# Fitting an antibody to an acidic face of an SMI1/KNR4 protein

An acidic surface poses a chemical problem: burying a carboxylate costs hydration, which a binder must repay with polar partners while still covering the hydrophobic groups nearby. The target here, an SMI1/KNR4 family (SUKH-1) protein from Flavobacteriaceae, mixes many carboxylates with aromatic side chains and a glycine-rich loop. The binder is an antibody Fv.

Target sequence: MIKYEYLKEFEGNSGITSEKLSFLKLPERLPEDYIELLKQFNGGEGEVGEEYLVLHKADELIEINKDIEIAKFDKNIFVIGSNGGGEFVAIDFRNEKPIYILIPFIFEYDAIIELGSNIDELFERIYTVGFFE

Starting design: VH: EVQLQESGPSLVKPSQTLSLTCSVTGDSKSKYQVSWIRKFPGNKLEYMGYINNRGYTLYHPSLKSRISITRDTSKNQYYLQLNSVTTEDTATYYCARQGLWYWGQGTSVTVSS VL: DIVLTQSPATLSVTPGDSVSLSCRASQSVYDELHWYQQKSHESPRLLIKYASTLASGIPSRFSGSGSGTDFTLSINSVETEDFGMYFCQQNFPAPFTFGGGTKLEIK

The predicted pose of the binder on its target:
């Protein structure tokens, strides 16, 4: 459960229904906590601590990932948002357990910053220390 | 409150290197993420590039061969170098943080003999 | 590079008029389109972020709309302090680009 304090300035859209979500045919490997977040907030934007966070709407995800050509870089990385400053927020499936990451718009492996292993850790990291250490 | 201030020479000769400093003051967890932008005579804005808190840079392709953006985290300062300048580099130069949302005051640079 | 085309280039109005400024992108930028105001001898000031979100401290007479390729900045009842340049800017994808601007001037 994301602490209310972390969401105070975040303006989430109305959650997506399970019915509509199943229609969108999103990748099955998306973590359950991210899917539950979409049911709570179908994307949104706002301040989380001193950072700005954008999470994309579920029905935009497939097209966004295609348009930025992330699969040409690595098919195991899936973009879910951005920070408004030149980096994407993404889910990294390269290892057995998915990790939430920050990756610059110029894709490079050594530029990846690990943000957390679940949605709660993601928001806590952004709120307490920001995207960068 | 976080503030940005550009500084450097107002006059640079052609073929030389333009060097500018962006000084960031105040408390902020995001204070090390900085972009450089310039505004030409005639009100055309050009995004020049960006450096993030880990030192990774993104440069506009047209400038890639002669631009360098660096930082000194101990001084909370960010630096722009633009090599081999011509009169077409005459502009007001800005730094901004958090993408392009919070801009400094700008510093005017003329490239002339 | 994504080209942002602003129209009109100049808009002459009387204070109290309501106006709309257009920004068109050469390809979809989704909602990653921001609006800035720049008055003479000042730095650009963020007005609207992500197409429609009013930035902190900006009067409610400013509003933004649109998504994808067609975006509008609206000013309801222009005030004398609103005259100046207006730019749109996109940051999806890189490199970030600006529109050519619309000059809002007194008639």
């Amino acid at each position: 459960m994301i602490k209310y304090e972390y969401l105070k300035e975040f303006e989430g859209n109305s959650g997506i229904t399970s019915e509509k979500l199943s229609f969108l045919k999103l990748p099955e490997r998306l973590p359950e906590d991210y899917i539950e977040l979409l049911k709570q907030f179908n994307g949104g934007e706002g301040e989380v601590g001193e950072e700005y966070l954008v999470l994309h709407k579920a029905d935009e995800l497939i097209e966004i990932n295609k348009d930025i050509e992330i699969a040409k870089f690595d098919k195991n990385i899936f973009v879910i948002g951005s920070n408004g400053g030149g980096e994407f927020v993404a889910i990294d499936f390269r290892n057995e357990k998915p990790i939430y990451i920050l990756i610059p718009f110029i894709f490079e492996y050594d530029a990846i910053i690990e943000l957390g292993s679940n949605i709660d850790e993601l928001f806590e990291r952004i709120y307490t220390v920001g995207f960068f250490e | 409150e976080v503030q940005l201030q550009e500084s450097g020479p107002s006059l640079v000769k052609p073929s030389q290197t333009l060097s500018l400093t962006c000084s960031v003051t105040g408390d902020s967890k995001s204070k090390y993420q900085v972009s450089w932008i310039r505004k030409f005579p005639g009100n055309k804005l050009e995004y020049m590039g960006y450096i993030n808190n880990r030192g990774y840079t993104l440069y506009h392709p047209s400038l890639k061969s002669r631009i360098s953006i660096t930082r000194d985290t101990s001084k909370n300062q960010y630096y722009l170098q633009l090599n081999s300048v011509t009169t077409e580099d005459t502009a007001t130069y800005y730094c901004a943080r958090q993408g392009l949302w919070y801009w400094g005051q700008g510093t005017s640079v003329t490239v002339s003999s | 590079d994504i080209v942002l085309t602003q129209s009109p280039a100049t808009l002459s109005v009387t204070p109290g008029d309501s106006v709309s400024l257009s920004c068109r992108a050469s390809q979809s930028v989704y909602d990653e389109l921001h609006w800035y105001q720049q008055k003479s001898h000042e730095s650009p000031r963020l007005l609207i972020k992500y197409a429609s979100t009013l930035a902190s401290g900006i009067p409610s007479r400013f509003s933004g709309s649109g998504s994808g390729t067609d975006f509008t900045l609206s000013i309801n009842s222009v005030e004398t302090e609103d005259f100046g340049m207006y730019f749109c800017q996109q940051n999806f994808p890189a490199p970030f680009t600006f529109g050519g601007g619309t000059k809002l001037e007194i008639k």

All structures and effects on binding described here are computed, not measured. Numbering runs sequentially along each chain, rather than following an antibody scheme. Each step edits the best design so far, called the baseline.

## 1. CDR-H2 and CDR-L3

Relative to the starting design, heavy-chain Y56F + light-chain P93Q makes the predicted interaction stronger. Heavy-chain Y56 hydrogen-bonds to the backbone of target D110 and packs against D110 and A111. Without the hydroxyl, F56 keeps A111 and lies against P104 and E108. Light-chain Q93 adds a hydrogen bond to the target D67 backbone, where proline had no stable contact. Either edit could be responsible, and both enter the baseline.

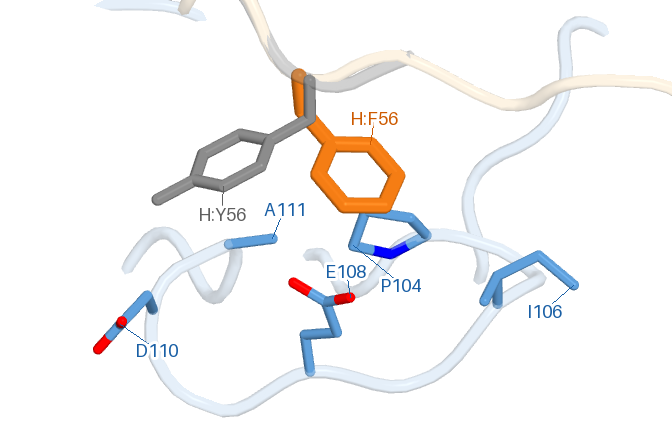
Heavy-chain Y56F near target P104, E108, D110 and A111, with the old side chain gray, the new one orange and target residues blue. Only one of the repeated predictions is pictured each time, with dashes for its possible hydrogen bonds; the discussion ignores those that don't recur across predictions.

## 2. CDR-H1 and CDR-H2

With heavy-chain Q33E + R54A applied, binding is predicted to be reduced. Heavy-chain Q33 hydrogen-bonds to target E87, whereas E33 bonds to the G86 backbone and brings a like charge near E87. A54 touches target F132 and removes arginine's possible repulsion with R125, but gives up packing on I113. Either the new charge pairing or the shortened side chain may be costly. The baseline stands.

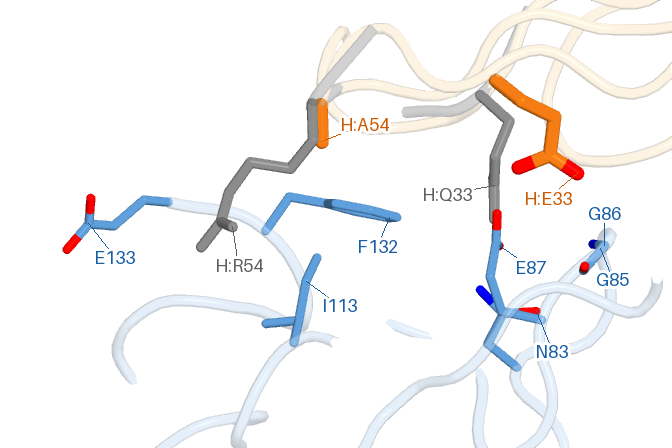
Heavy-chain Q33E + R54A with target G86, E87, I113 and F132.

## 3. CDR-H3 and CDR-L3

Heavy-chain W101L + light-chain F96W gives greatly impaired binding in the model. Heavy-chain W101 packs against target Y52, while leucine finds no lasting partner. Light-chain W96 retains phenylalanine's contacts with target G86 and F105. The lost aromatic pairing is the visible suspect, although the bulkier ring at position 96 may also contribute. Neither edit is kept.

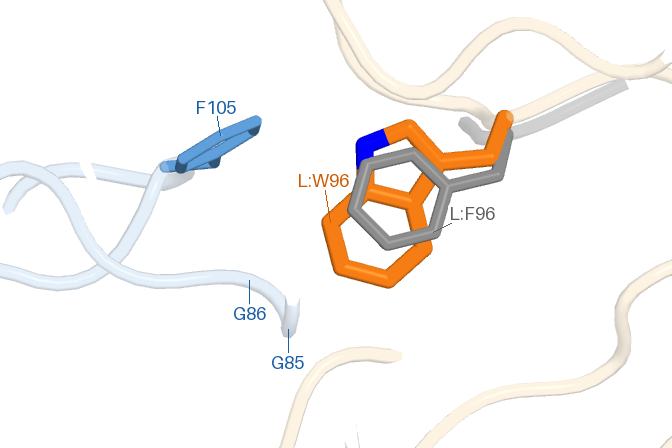
Light-chain F96W beside target G85, G86 and F105.

## 4. CDR-H3 and CDR-L3

The complex bearing heavy-chain W101D + light-chain Q93L is predicted to be looser than the baseline. Aspartate also fails to reach target Y52, and it adds negative charge opposite an acidic surface. Light-chain L93 trades the hydrogen bond to target D67 for packing on I68, while heavy-chain F56 slips off P104 and E108. Both edits are discarded.

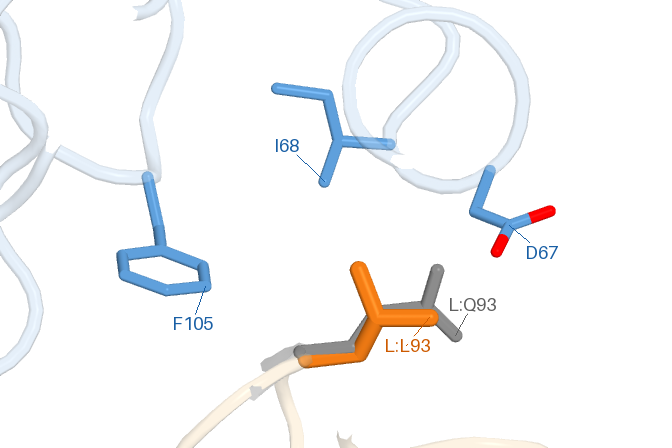
Light-chain Q93L near target D67, I68 and F105.

## 5. CDR-H1 and CDR-L1

Relative to the baseline, heavy-chain K31V + light-chain Y30K makes the predicted interaction much weaker. The variant cannot be placed confidently on the target, so only the old contacts are informative. Heavy-chain K31 merely grazes target F132, but light-chain Y30 lies along helical E60, E63 and I64 and hydrogen-bonds to D67. Lysine might complement those acids, yet it lacks the ring's broad surface, making Y30K the likelier cause. The baseline is retained.

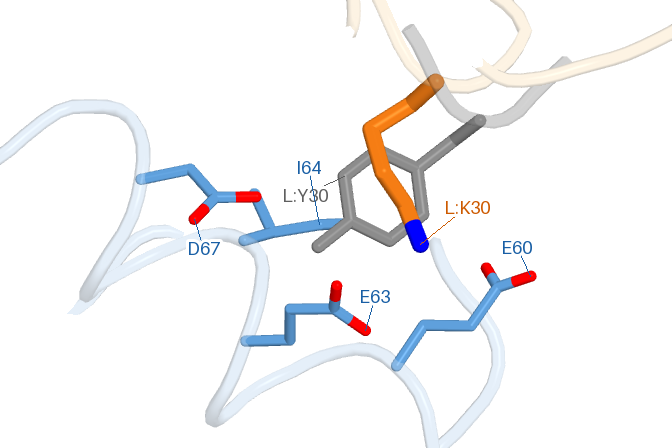
Light-chain Y30K with target E60, E63, I64 and D67.

## 6. CDR-H1 and CDR-H3

With heavy-chain Y32H + Q33E + Q98R applied, predicted binding is maintained. Heavy-chain H32 hydrogen-bonds to target E51, where tyrosine bonded to the E50 backbone. R98 takes over that backbone and forms a salt bridge with E47; glutamine only brushed Y52. E33 again replaces a hydrogen bond to E87 with a like-charge approach. Gains and losses may cancel, and nothing is carried forward.

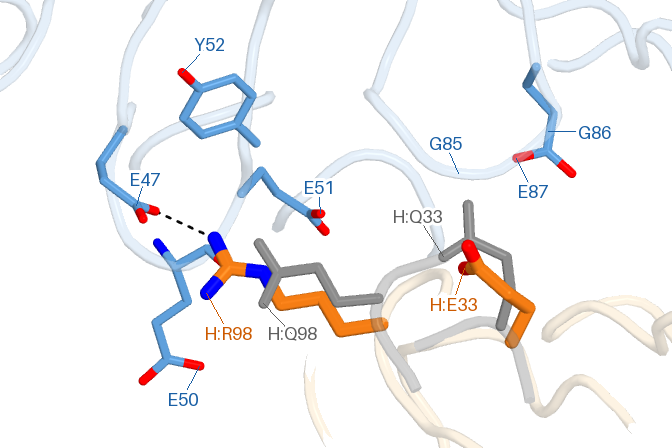
Heavy-chain Q33E + Q98R among target E47, E50, Y52 and E87.

## 7. CDR-H2 and CDR-H3

Heavy-chain R54L + G99S yields impaired binding in the model. Heavy-chain L54 keeps target I113 and adds A111, while S99 hydrogen-bonds to the G84 and G85 backbone, which glycine scarcely touched. Heavy-chain F56 leaves target P104 and light-chain Y30 leaves E63, but the contacts offer no clear explanation. Arginine's reach or glycine's conformational freedom may matter. The baseline is unchanged.

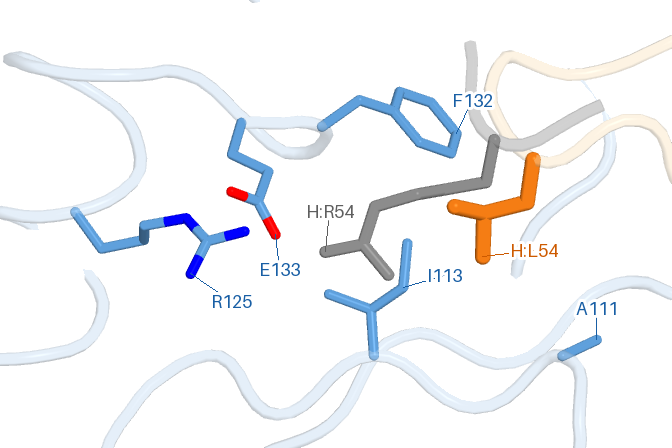
Heavy-chain R54L near target A111, I113 and R125.

## 8. CDR-H1 and CDR-L1

The complex bearing heavy-chain K31S + light-chain E32F is predicted to be about as tight as the baseline. Heavy-chain S31 has no stable contact, so lysine appears dispensable here, supporting the reading of step 5. Light-chain F32 packs on target H56, which glutamate hardly reached, but light-chain Q93 loses its bond to D67. The edits are set aside.

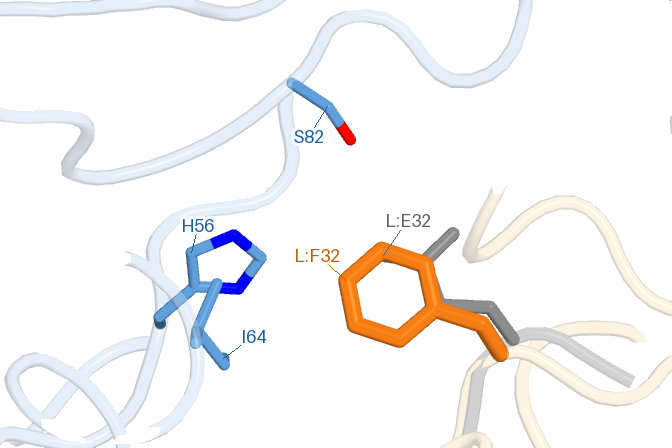
Light-chain E32F with target H56, I64 and S82.

## 9. CDR-H1 and CDR-L1

Relative to the baseline, heavy-chain Y32H + Q33E + light-chain E32Y makes the predicted interaction stronger. Light-chain Y32 replaces a barely engaged acid, packs against target H56, S82 and F105, and adds a hydrogen bond to H56 that phenylalanine could not supply. Heavy-chain H32 only skims target E50 and E51, while E33 bonds to the G86 backbone, still close to E87. Light-chain Y50 and N91 also form new contacts with the glycine loop.

The same heavy-chain pair was neutral alongside Q98R, which points toward the new tyrosine without isolating it. All three edits join the baseline.

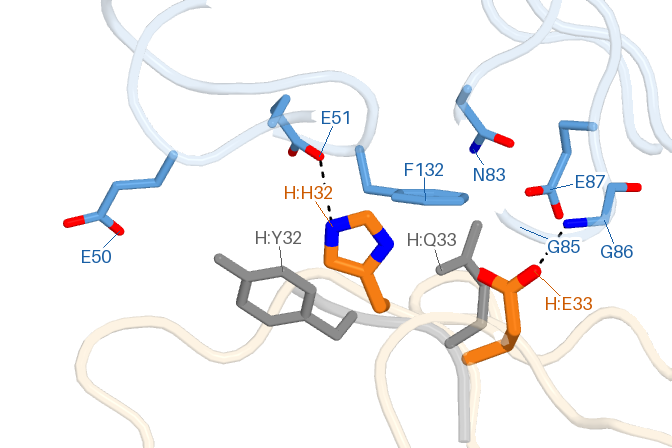
Heavy-chain Q33E + Y32H beside target E50, E51, G86 and E87.

## 10. CDR-H1 and CDR-H2

With heavy-chain V34I + N53P applied, binding is predicted to be enhanced. Neither valine nor isoleucine at position 34 contacts the target steadily, and P53 packs on target F132 just as asparagine did. The new contacts arise elsewhere in the heavy chain: E33 reaches F132, and R54 and Q98 bond to the backbones of E133 and E50, respectively. Proline may stiffen the loop, or isoleucine may improve the packing beneath it. Both are carried forward.

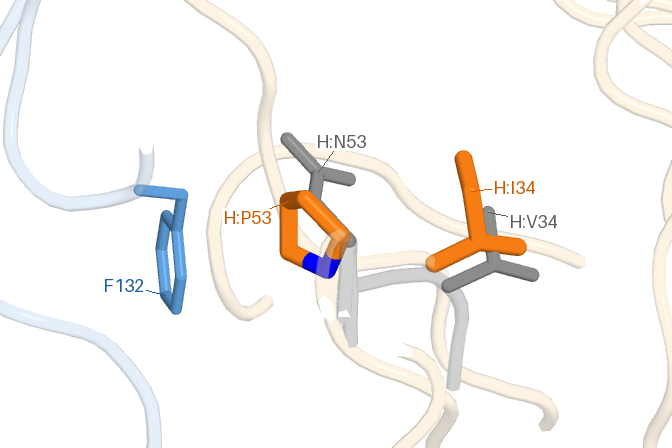
Heavy-chain N53P + V34I with target F132.

## 11. CDR-H1 and CDR-L1

Heavy-chain K31Q + light-chain D31E leaves modelled binding essentially unaltered. Heavy-chain Q31 loses lysine's glancing contacts, and light-chain E31 preserves aspartate's like-charge approach to target E60. Heavy-chain S28, K29 and S30 lose hydrogen bonds to target E50, suggesting that these exposed bonds contribute little. The baseline stays.

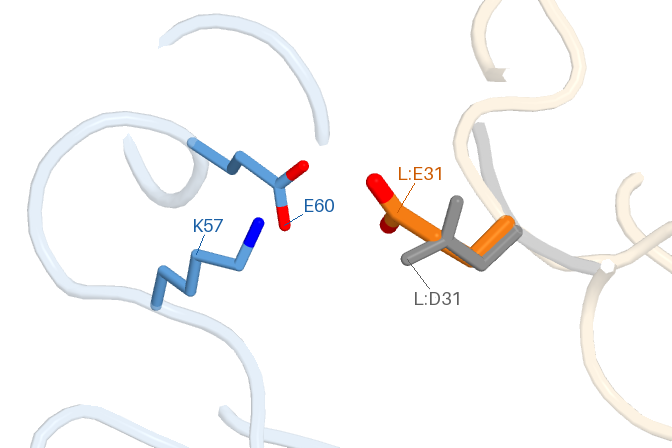
Light-chain D31E near target K57 and E60.

## 12. CDR-H1 and CDR-H2

The complex bearing heavy-chain S28M + L58E is predicted to differ little from the baseline in strength. Heavy-chain M28 cannot keep serine's hydrogen bond to target E50. E58 packs on I106 as leucine did, presumably through its methylene groups. Both positions look tolerant, but neither edit is adopted.

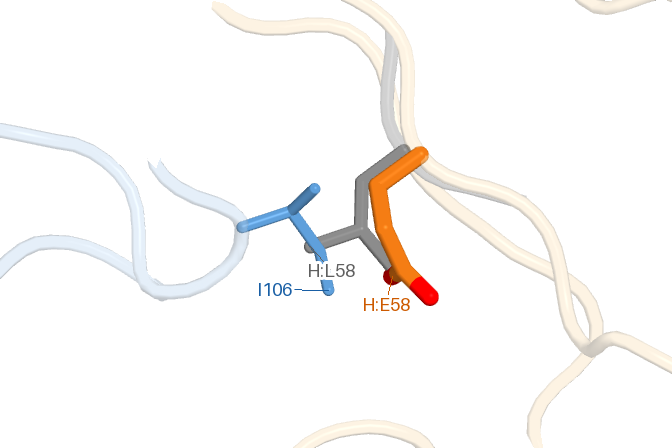
Heavy-chain L58E beside target I106.

## 13. CDR-H1 and CDR-H2

Relative to the baseline, heavy-chain S28R + S30W + Y50F makes the predicted interaction neither stronger nor weaker. Heavy-chain R28 and W30 replace serine side-chain hydrogen bonds to target E50 with packing, and the tryptophan also covers E51 and T128 through G130. F50 still touches G86 but loses the hydroxyl's bonds to the G86 backbone and E87. Added surface may offset the lost polar contacts. The baseline holds.

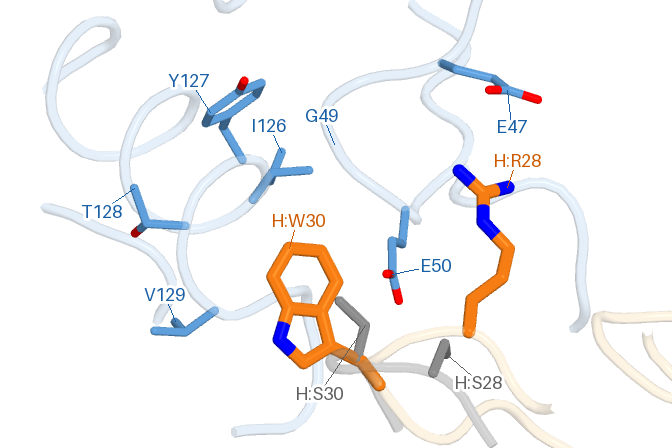
Heavy-chain S30W + S28R near target E50, T128 and V129.

## 14. CDR-H1 and CDR-L1

With heavy-chain E33Q + light-chain Y32V applied, predicted binding is maintained. Heavy-chain Q33 restores the hydrogen bond to target E87 and removes the like charge, while light-chain V32 loses tyrosine's contacts with H56 and S82. One edit may compensate for the other, or both may matter little. Neither is kept.

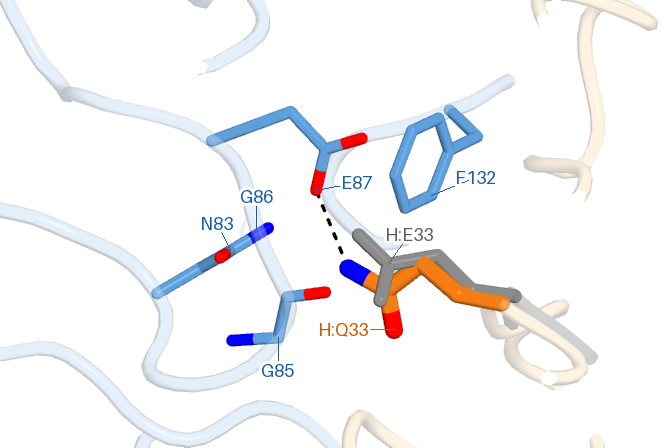
Heavy-chain E33Q with target G85, G86, E87 and F132.

## 15. CDR-H1, CDR-H2 and CDR-H3

Heavy-chain E33H + R54S + W101R gives impaired binding in the model. Heavy-chain H33 hydrogen-bonds to target E87 and the G85 backbone, an apparently reasonable fit. S54, however, loses arginine's bonds to the F132 and E133 backbone and most of its contact with I113. R101 exchanges packing on Y52 for a salt bridge with E47. The new polar contacts seem not to repay these losses, and the edits are dropped.

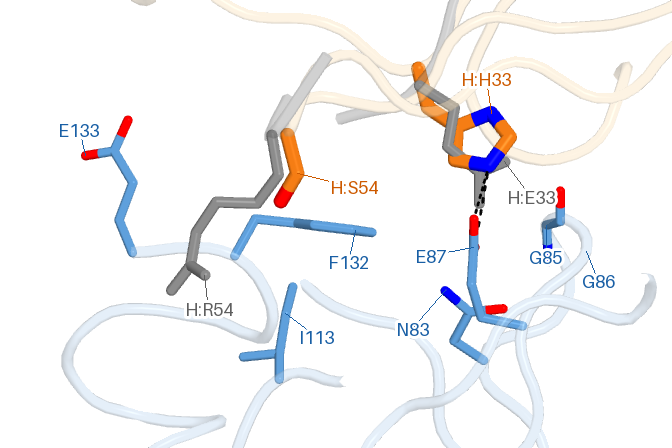
Heavy-chain E33H + R54S among target G85, E87, I113, F132 and E133.

## The resulting design

The best design is the baseline from step 10, carrying heavy-chain Y32H + Q33E + V34I + N53P + Y56F and light-chain E32Y + P93Q. It is predicted to bind far better than the start, with a confidently modelled interface.

Final design: VH: EVQLQESGPSLVKPSQTLSLTCSVTGDSKSKHEISWIRKFPGNKLEYMGYINPRGFTLYHPSLKSRISITRDTSKNQYYLQLNSVTTEDTATYYCARQGLWYWGQGTSVTVSS VL: DIVLTQSPATLSVTPGDSVSLSCRASQSVYDYLHWYQQKSHESPRLLIKYASTLASGIPSRFSGSGSGTDFTLSINSVETEDFGMYFCQQNFQAPFTFGGGTKLEIK

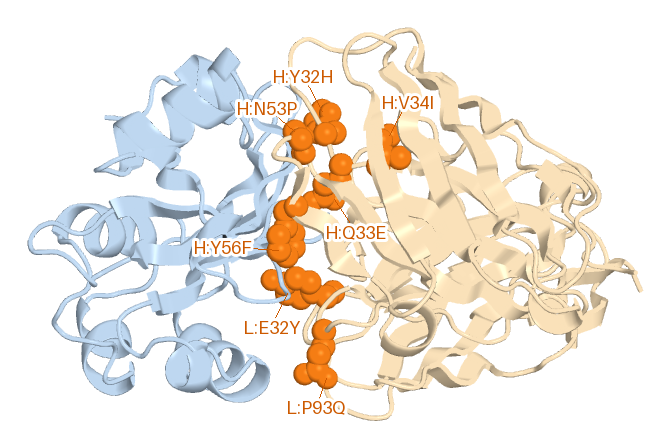
The whole final complex, with the target pale blue, the binder pale orange and side chains that differ from the start as orange spheres.

## What this target wants

Despite the target's acidity, the predictions favor aromatic packing supported by hydrogen bonds. The clearest anchors are heavy-chain W101 on target Y52 and light-chain Y30 on the helix around I64 and D67. Heavy-chain R54 also appears valuable, spanning I113 and the target's C-terminal backbone despite nearby R125. Every variant replacing one of these fares worse, though always with other edits present.

Around them, the favored design places heavy-chain F56 on target P104 and A111, heavy-chain P53 on F132, and light-chain Y32 on H56, although the last can be lost when E33Q accompanies it. Light-chain Y50, F92 and F96 cover target Y52, I68 and F105, respectively. Heavy-chain Y50 and N52 supply hydrogen bonds to target E87, and light-chain N91 bonds to the glycine loop. Heavy-chain positions 28, 30, 31 and 58 look permissive, and position 33 accepts glutamine or glutamate.

The predictions argue against shortening heavy-chain R54 or trading an aromatic anchor for an aliphatic or charged side chain, even one that forms a salt bridge.